The target is an AcrR family transcriptional regulator from Herbiconiux.

Target sequence: MPIQPIARVQNDVGAELRGIALQMFAENGYAGTSLQQIADAAGYSKSSVLYHFGSKESLFDAALRPAVEQLSLFLDSIVEKLMADDRRDGFVTEFIDLLLEHRLAAHIIINQGQTLSDIVVIDEARGLIDRIGESFMVGLPTPAQRIRLGVALAGAAYVMVASRPSVAEIEDVDEVREALIDVVTELITPLTR

Starting minibinder sequence: LKFLFDFLNNPDEKNELRHFLRKFFRNLLGFDDDDDDDIEDEIDKDFDAFLDALKKAVDEAAQ

All structures and binding effects described here come from computed predictions rather than measurements.

## Variant 1

The binder's Phe20 rests on the target's Ala154 and Tyr158, and its Phe25 on Ile147, Gly150 and Val151, while its Ala53 and Leu54 meet Val183. What follows from F20I, F25Y, A53Q and L54G?

Predicted affinity is far lower than the starting design's, and no reliable pose emerges. Shrinking Phe20 may cost nonpolar contact and glycine may loosen the binder's third helix, but the replacements cannot be judged separately.

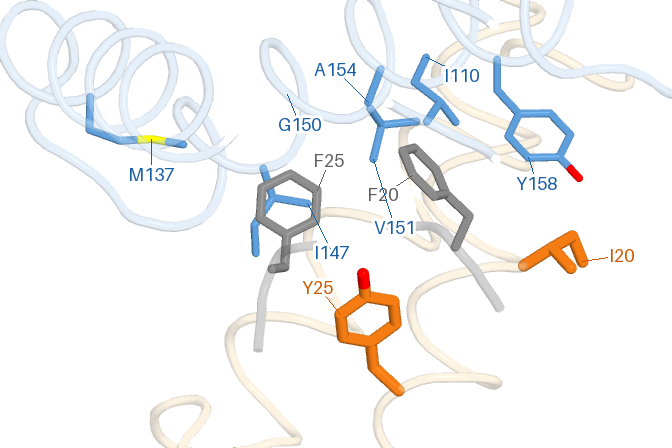
F25Y and F20I, overlaid on the earlier pose near the target's Ile147, Val151, Ala154 and Tyr158, with old side chains gray, new ones orange and target residues blue. Only one of the repeated predictions is pictured each time, with dashes for its possible hydrogen bonds; the description keeps to bonds found in a majority of the models.

## Variant 2

In the binder's third helix, Phe50 lies against the target's Gly155, Ala156, Val159, Val183 and Leu187, and Ala57 grazes Ala179 and Val183. How do F50H and A57V fare?

Predicted binding is greatly reduced, leaving the binder's placement uncertain. A smaller, more polar ring probably suits this greasy pocket poorly, though Val57 may contribute.

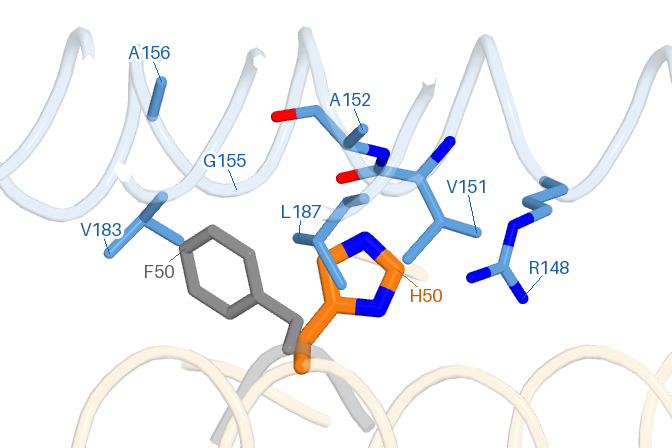
F50H among the target's Gly155, Ala156, Val183 and Leu187.

## Variant 3

What happens with F3Q, E16D, N27H and I43V? The binder's Phe3 sits against the target's Val159, Met160, Ile170 and Val176. Its Glu16 brushes Tyr158, its Ile43 meets Ile147, and its Asn27 has no lasting partner.

This variant has much lower predicted affinity and no dependable pose. Putting a polar amide into the nonpolar surroundings of Phe3 is a plausible cause.

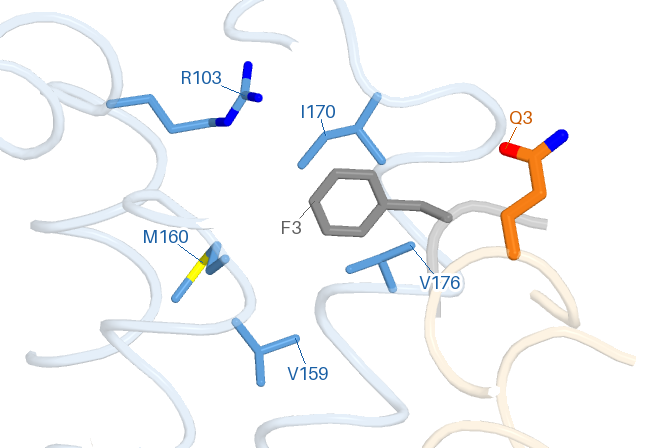
F3Q, overlaid on the earlier pose beside the target's Val159, Met160, Ile170 and Val176.

## Variant 4

The binder's Leu1 touches the target's Glu175 and Val176, its Glu42 touches Ala144 and Ile147, and its Ala57 skims Ala179 and Val183. Its Asp46 lies on Val151 and makes a salt bridge and hydrogen bond with Arg148. What do L1Y, E42D, D46N and A57L do?

They sharply reduce predicted binding. The binder's Tyr1 gains backbone hydrogen bonds but leaves Val176, Asp42 loses Ala144, and Phe3 loses Met160. Its Asn46 hydrogen-bonds to Arg148 without the salt bridge, and Leu57 settles on Ala179 and Val183. These mixed changes point to no single cause.

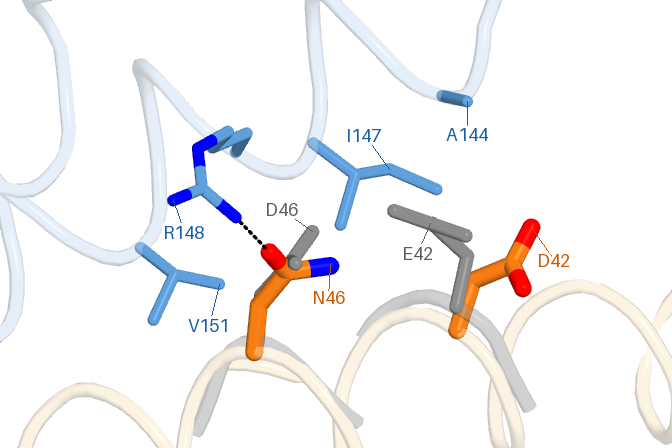
D46N and E42D near the target's Ala144, Ile147, Arg148 and Val151.

## Variant 5

In the binder's second helix, Phe25 covers the target's Ile147, Gly150 and Val151, and Leu29 just reaches Ile147. What is the effect of F25Y with L29F?

Predicted binding is essentially unchanged. The binder's Tyr25 keeps only Ile147, and its Ile39 and Ile43 lose that residue, but Phe29 picks up the target's Met137. The gain may offset the losses.

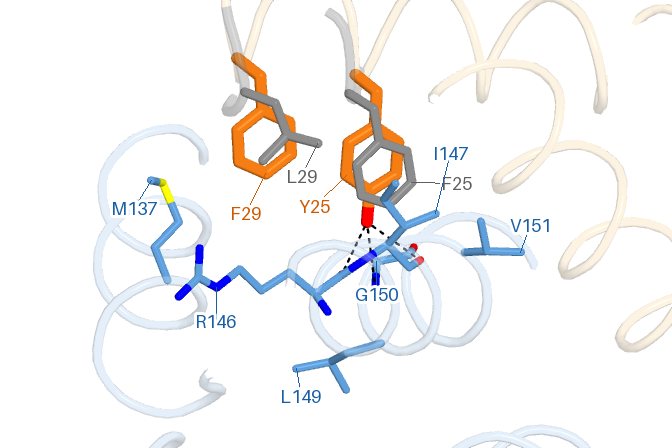
F25Y and L29F near the target's Met137, Ile147, Gly150 and Val151.

## Variant 6

How does the design respond to E13F, I43V, D46Q and A53L? The binder's Glu13 grazes the target's Tyr158, Ser163 and Arg164. Its Ile43 meets Ile147, its Asp46 pairs with Arg148, and its Ala53 touches Val183.

Predicted affinity stays about level. The binder's Phe13 rests on Ser163 and Arg164, Val43 retains Ile147, Gln46 lies along Ile147, Arg148 and Val151, and Leu53 adds Glu186 and Leu187. This packing may compensate for losing the salt bridge and second-helix contacts with Ala154 and Tyr158.

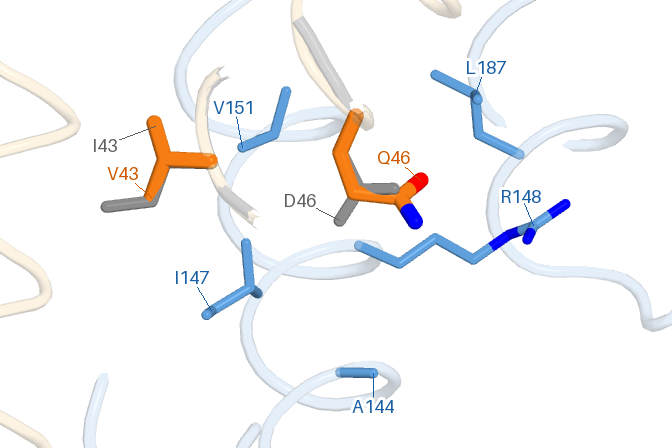
D46Q and I43V beside the target's Ile147, Arg148 and Val151.

## Variant 7

The binder's Phe3 occupies the target's patch around Met160 and Ile170. Its Glu16 skims Tyr158, its Leu17 meets Gly155 and Tyr158, and its Leu21 meets Val151 and Ala154. Where do F3H, E16V, L17I and L21F lead?

Predicted affinity is lower. The binder's His3 trades packing for hydrogen bonds to the backbone of Val159 and Met160, and Ile17 loses Gly155, while Val16 and Phe21 keep similar contacts. The polar bonds probably fail to repay the lost nonpolar burial.

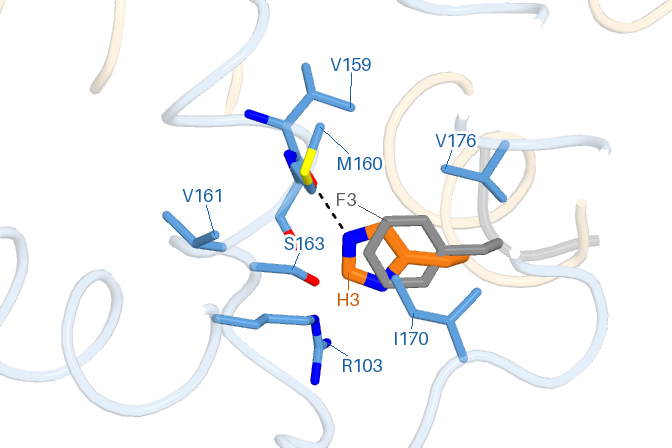
F3H near the target's Val159, Met160, Ile170 and Val176.

## Variant 8

The binder's Leu17, Leu21 and Phe25 line the target's helix from Ile147 to Tyr158, and its Phe50 fills the pocket between Gly155 and Leu187. What comes of L17K, L21F, F25N and F50Y?

Together they reduce predicted binding. The binder's Tyr50 hydrogen-bonds to the Gly155 backbone but loses Ala156 and Val159. Its Asn25 keeps only Gly150 and Lys17 only Tyr158, although Phe21 spreads onto Gly155 and Tyr158. Added polarity on this nonpolar face is the likely cost.

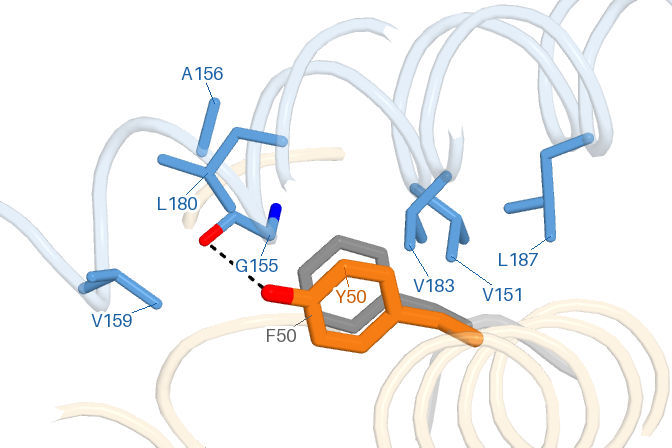
F50Y among the target's Gly155, Ala156, Val159, Val183 and Leu187.

## Variant 9

What results from F7M, F20Y, K23R and F50E? The binder's Phe7 touches the target's Val159, its Phe20 rests on Ala154 and Tyr158, its Lys23 hydrogen-bonds to Gln114, and its Phe50 sits in the pocket by Val183.

Predicted affinity is far lower, and the complex cannot be modelled with confidence. Burying a carboxylate among nonpolar side chains is costly, which makes Glu50 a strong suspect, though not the only one.

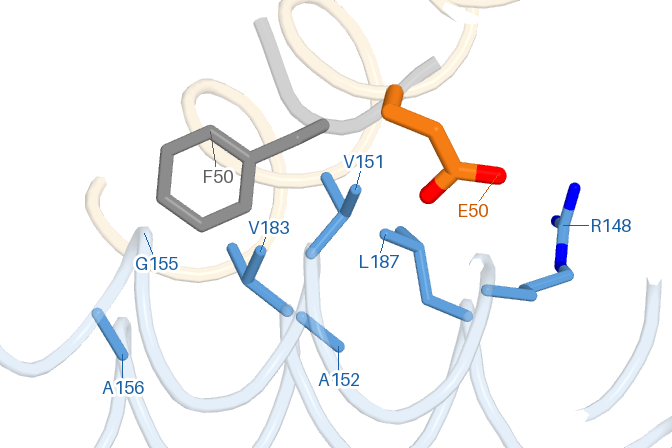
F50E, overlaid on the earlier pose among the target's Gly155, Ala156, Val183 and Leu187.

## Variant 10

The binder's Phe3 contacts the target's Val159, Met160, Ile170 and Val176. Its Ile39 meets Ile147, its Asp46 pairs with Arg148, and its Ala53 touches Val183. How do F3E, I39F, D46M and A53L perform?

The result is a large reduction in predicted binding. The binder's Glu3 barely reaches Ile170, and its Leu21 and Phe24 lose Ala154. Phe39 keeps Ile147, Met46 packs without a salt bridge, and Leu53 extends to Glu186 and Leu187. Vacating the Phe3 patch probably matters most.

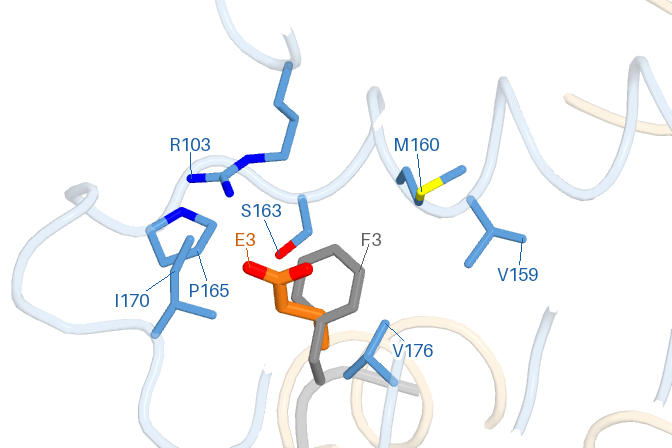
F3E near the target's Val159, Met160, Ile170 and Val176.

## Variant 11

The binder's Leu29 only brushes the target's Ile147, while its Ile43 rests against it. What do L29M and I43V bring?

Predicted affinity is higher, so this variant becomes the running best and both replacements carry forward. The binder's Met29 lies against Arg146 and Ile147, and Val43 keeps Ile147, although contacts with Gly133, Ala154 and Gly155 slip elsewhere. Methionine's flexible reach may explain the gain, but it is not tested alone.

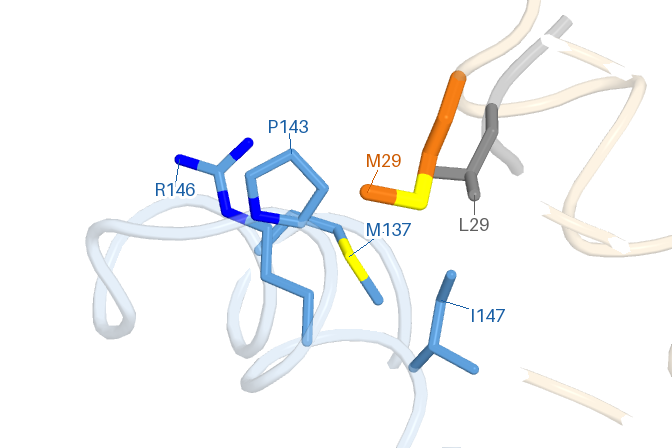
L29M beside the target's Pro143, Arg146 and Ile147.

## Variant 12

In the running best, the binder's Glu16 hydrogen-bonds to the target's Tyr158 and its Phe25 covers Ile147 and Gly150, while its His19 and Asn27 lack steady partners. What follows from E16N, H19K, F25M and N27H?

Predicted binding is improved, and all these replacements pass into the new running best. The binder's His27 packs against and hydrogen-bonds to Asp130, Met25 preserves the old contacts, Asn16 only grazes Tyr158, and Lys19 stays free. The Asp130 bond may help, as may the binder's Phe7 reaching Ser163 and its Phe20 reaching Ile110.

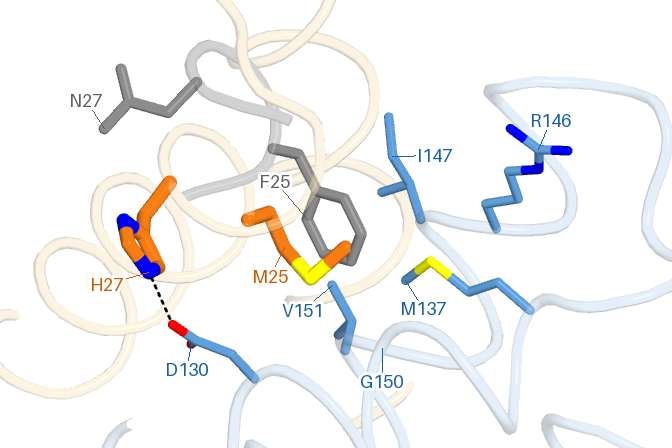
F25M and N27H near the target's Asp130, Ile147 and Gly150.

## Variant 13

Do N10T and D46Q shift the prediction? The binder's loop residue Asn10 makes no steady target contact, while its Asp46 forms the salt bridge with the target's Arg148.

Predicted affinity is about equal to that of the running best, which stays. The binder's Thr10 finds no partner, and its Gln46 hydrogen-bonds to Arg148 while lying on Ile147 and Val151. A neutral side chain of this length can apparently stand in for the charge.

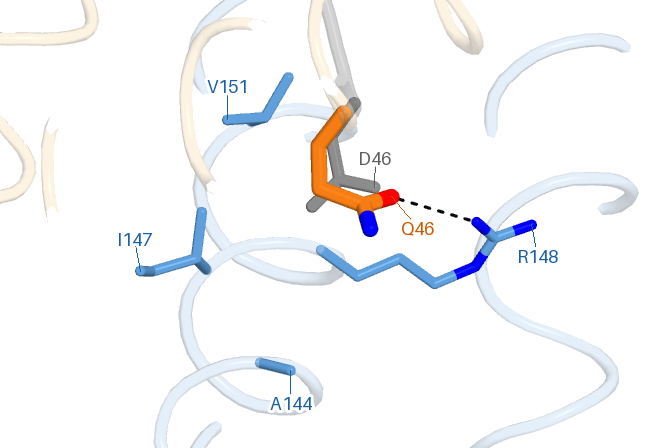
D46Q beside the target's Ile147, Arg148 and Val151.

## Variant 14

The binder's Phe7 touches the target's Val159 and Ser163, and its Phe20 touches Ile110 and Tyr158. Its Val43 now only skims Ile147 and Val151, and its Lys2 has no steady partner. How do K2Y, F7Y, F20Y and V43G fare?

Predicted binding is severely reduced, with no trustworthy pose. The added hydroxyls may be hard to bury, or glycine may destabilize the binder's third helix.

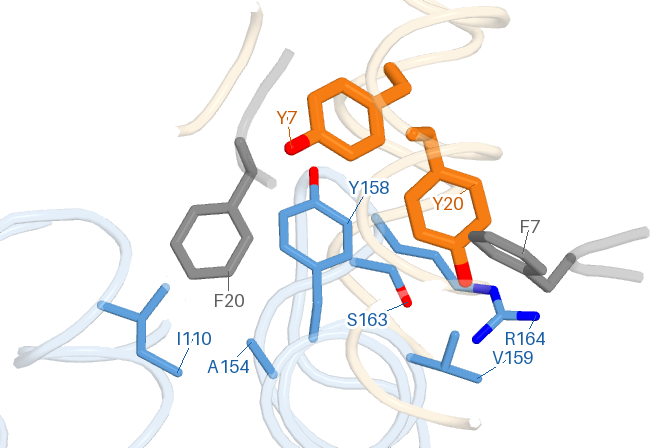
F20Y and F7Y, overlaid on the earlier pose near the target's Ile110, Tyr158, Val159 and Ser163.

## Variant 15

The binder's Phe3 now meets the target's Met160, Arg164, Ile170 and Val176, and its Met29 meets Pro143 and Arg146. Its Ile39 grazes Ile147 and its Ala53 touches Val183. What happens with F3E, M29Q, I39F and A53L?

This variant's predicted affinity is lower. The binder's Glu3 hydrogen-bonds to the Glu171 backbone but packs only against Ile170, and Gln29 barely reaches Arg146. Extra packing by Phe39 on Ile147 and Leu53 on Glu186 and Leu187 seems insufficient to compensate.

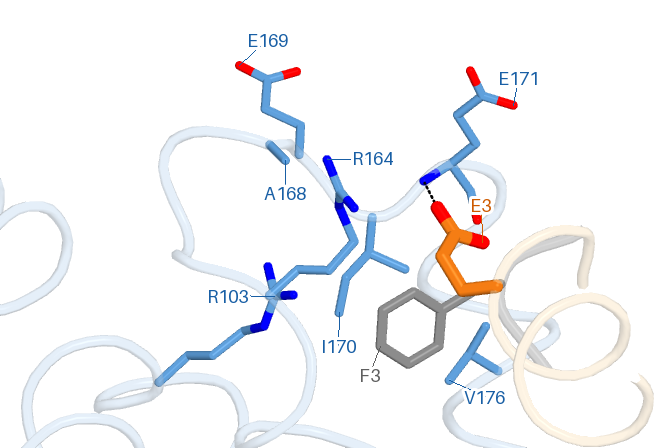
F3E near the target's Arg164, Ile170, Glu171 and Val176.

## Variant 16

What is the effect of N9K and A53L, where the binder's Asn9 has no lasting target contact and its Ala53 rests on the target's Val183?

Predicted binding is much the same. The binder's Lys9 stays unengaged, and its Leu53 adds Glu186 and Leu187 while neighboring Leu54 loses Val183. The larger side chain may simply redistribute the packing.

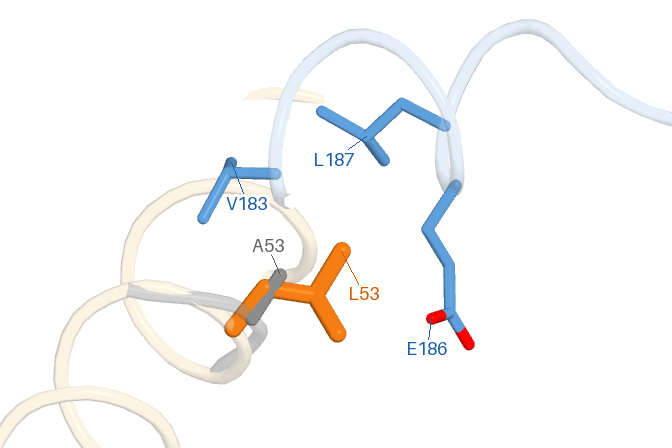
A53L against the target's Val183, Glu186 and Leu187.

## Variant 17

The binder's Phe7 lies on the target's Val159 and Ser163, and its Glu13 lies on Ser163 and Arg164, hydrogen-bonding to the latter's backbone. Where do F7I and E13K lead?

They leave predicted affinity roughly unchanged. The binder's Ile7 keeps Val159 and reaches Ala162, while Lys13 merely brushes Ser163. This suggests that position 7 needs no ring and that the Glu13 bond is dispensable.

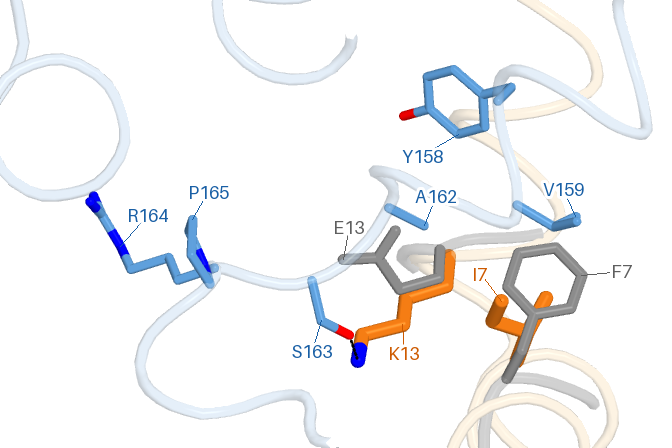
F7I and E13K near the target's Val159, Ala162, Ser163 and Arg164.

## Variant 18

The binder's Asp46 pairs with the target's Arg148, and its Ala53 touches Val183. What do D46Q and A53L do together?

Predicted binding is again about unchanged. The binder's Gln46 hydrogen-bonds to Arg148 and lies along Ile147 and Val151, and Leu53 gains Glu186 and Leu187 as Leu54 leaves Val183. Both appear to be even trades.

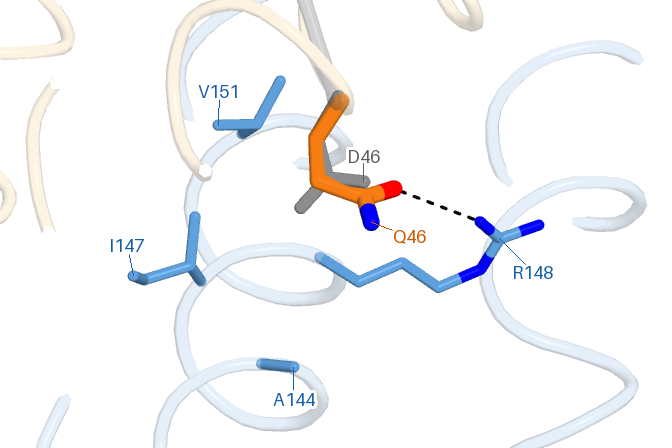
D46Q near the target's Ala144, Ile147, Arg148 and Val151.

## The final design

The best design overall is variant 12, carrying E16N, H19K, F25M, N27H, L29M and I43V. Its predicted affinity is higher than the starting design's, and its interface is modelled with confidence.

Final sequence: LKFLFDFLNNPDEKNNLRKFLRKFMRHLMGFDDDDDDDIEDEVDKDFDAFLDALKKAVDEAAQ

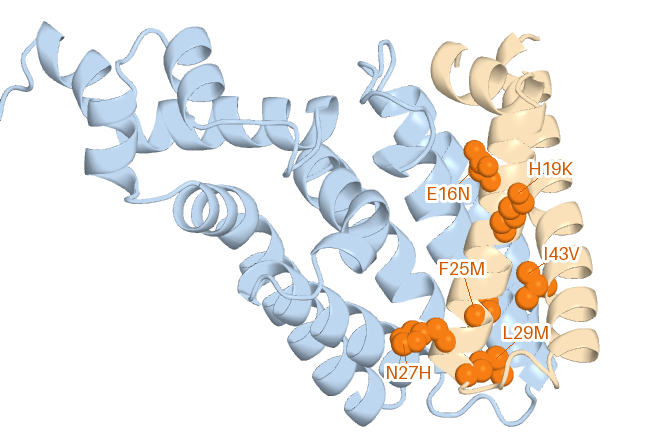
The whole final complex, with the target pale blue, the binder pale orange and side chains that differ from the start as orange spheres.

## What this target wants

The predictions favor a largely nonpolar binding face, though every variant combines replacements, so individual roles are inferred. They favor phenylalanine at binder position 3, against the target's Met160, Ile170 and Val176; at 20, against Ile110 and Tyr158; and at 50, in the pocket of Gly155, Ala156, Val159, Val183 and Leu187. Every variant altering one of these has lower predicted affinity. The binder's Leu17 and Leu21 extend this face along the target's helix from Val151 to Tyr158.

Near the target's Pro143 to Gly150, the predictions favor methionines at binder positions 25 and 29, with histidine at 27 reaching Asp130. Binder position 46 accepts aspartate or glutamine beside Arg148, while 7 accepts phenylalanine or isoleucine, 43 isoleucine or valine, and 53 alanine or leucine.

The predictions argue against polar or charged side chains at binder positions 3 and 50, even when they gain a hydrogen bond, and more tentatively against glycine in the binder's third helix.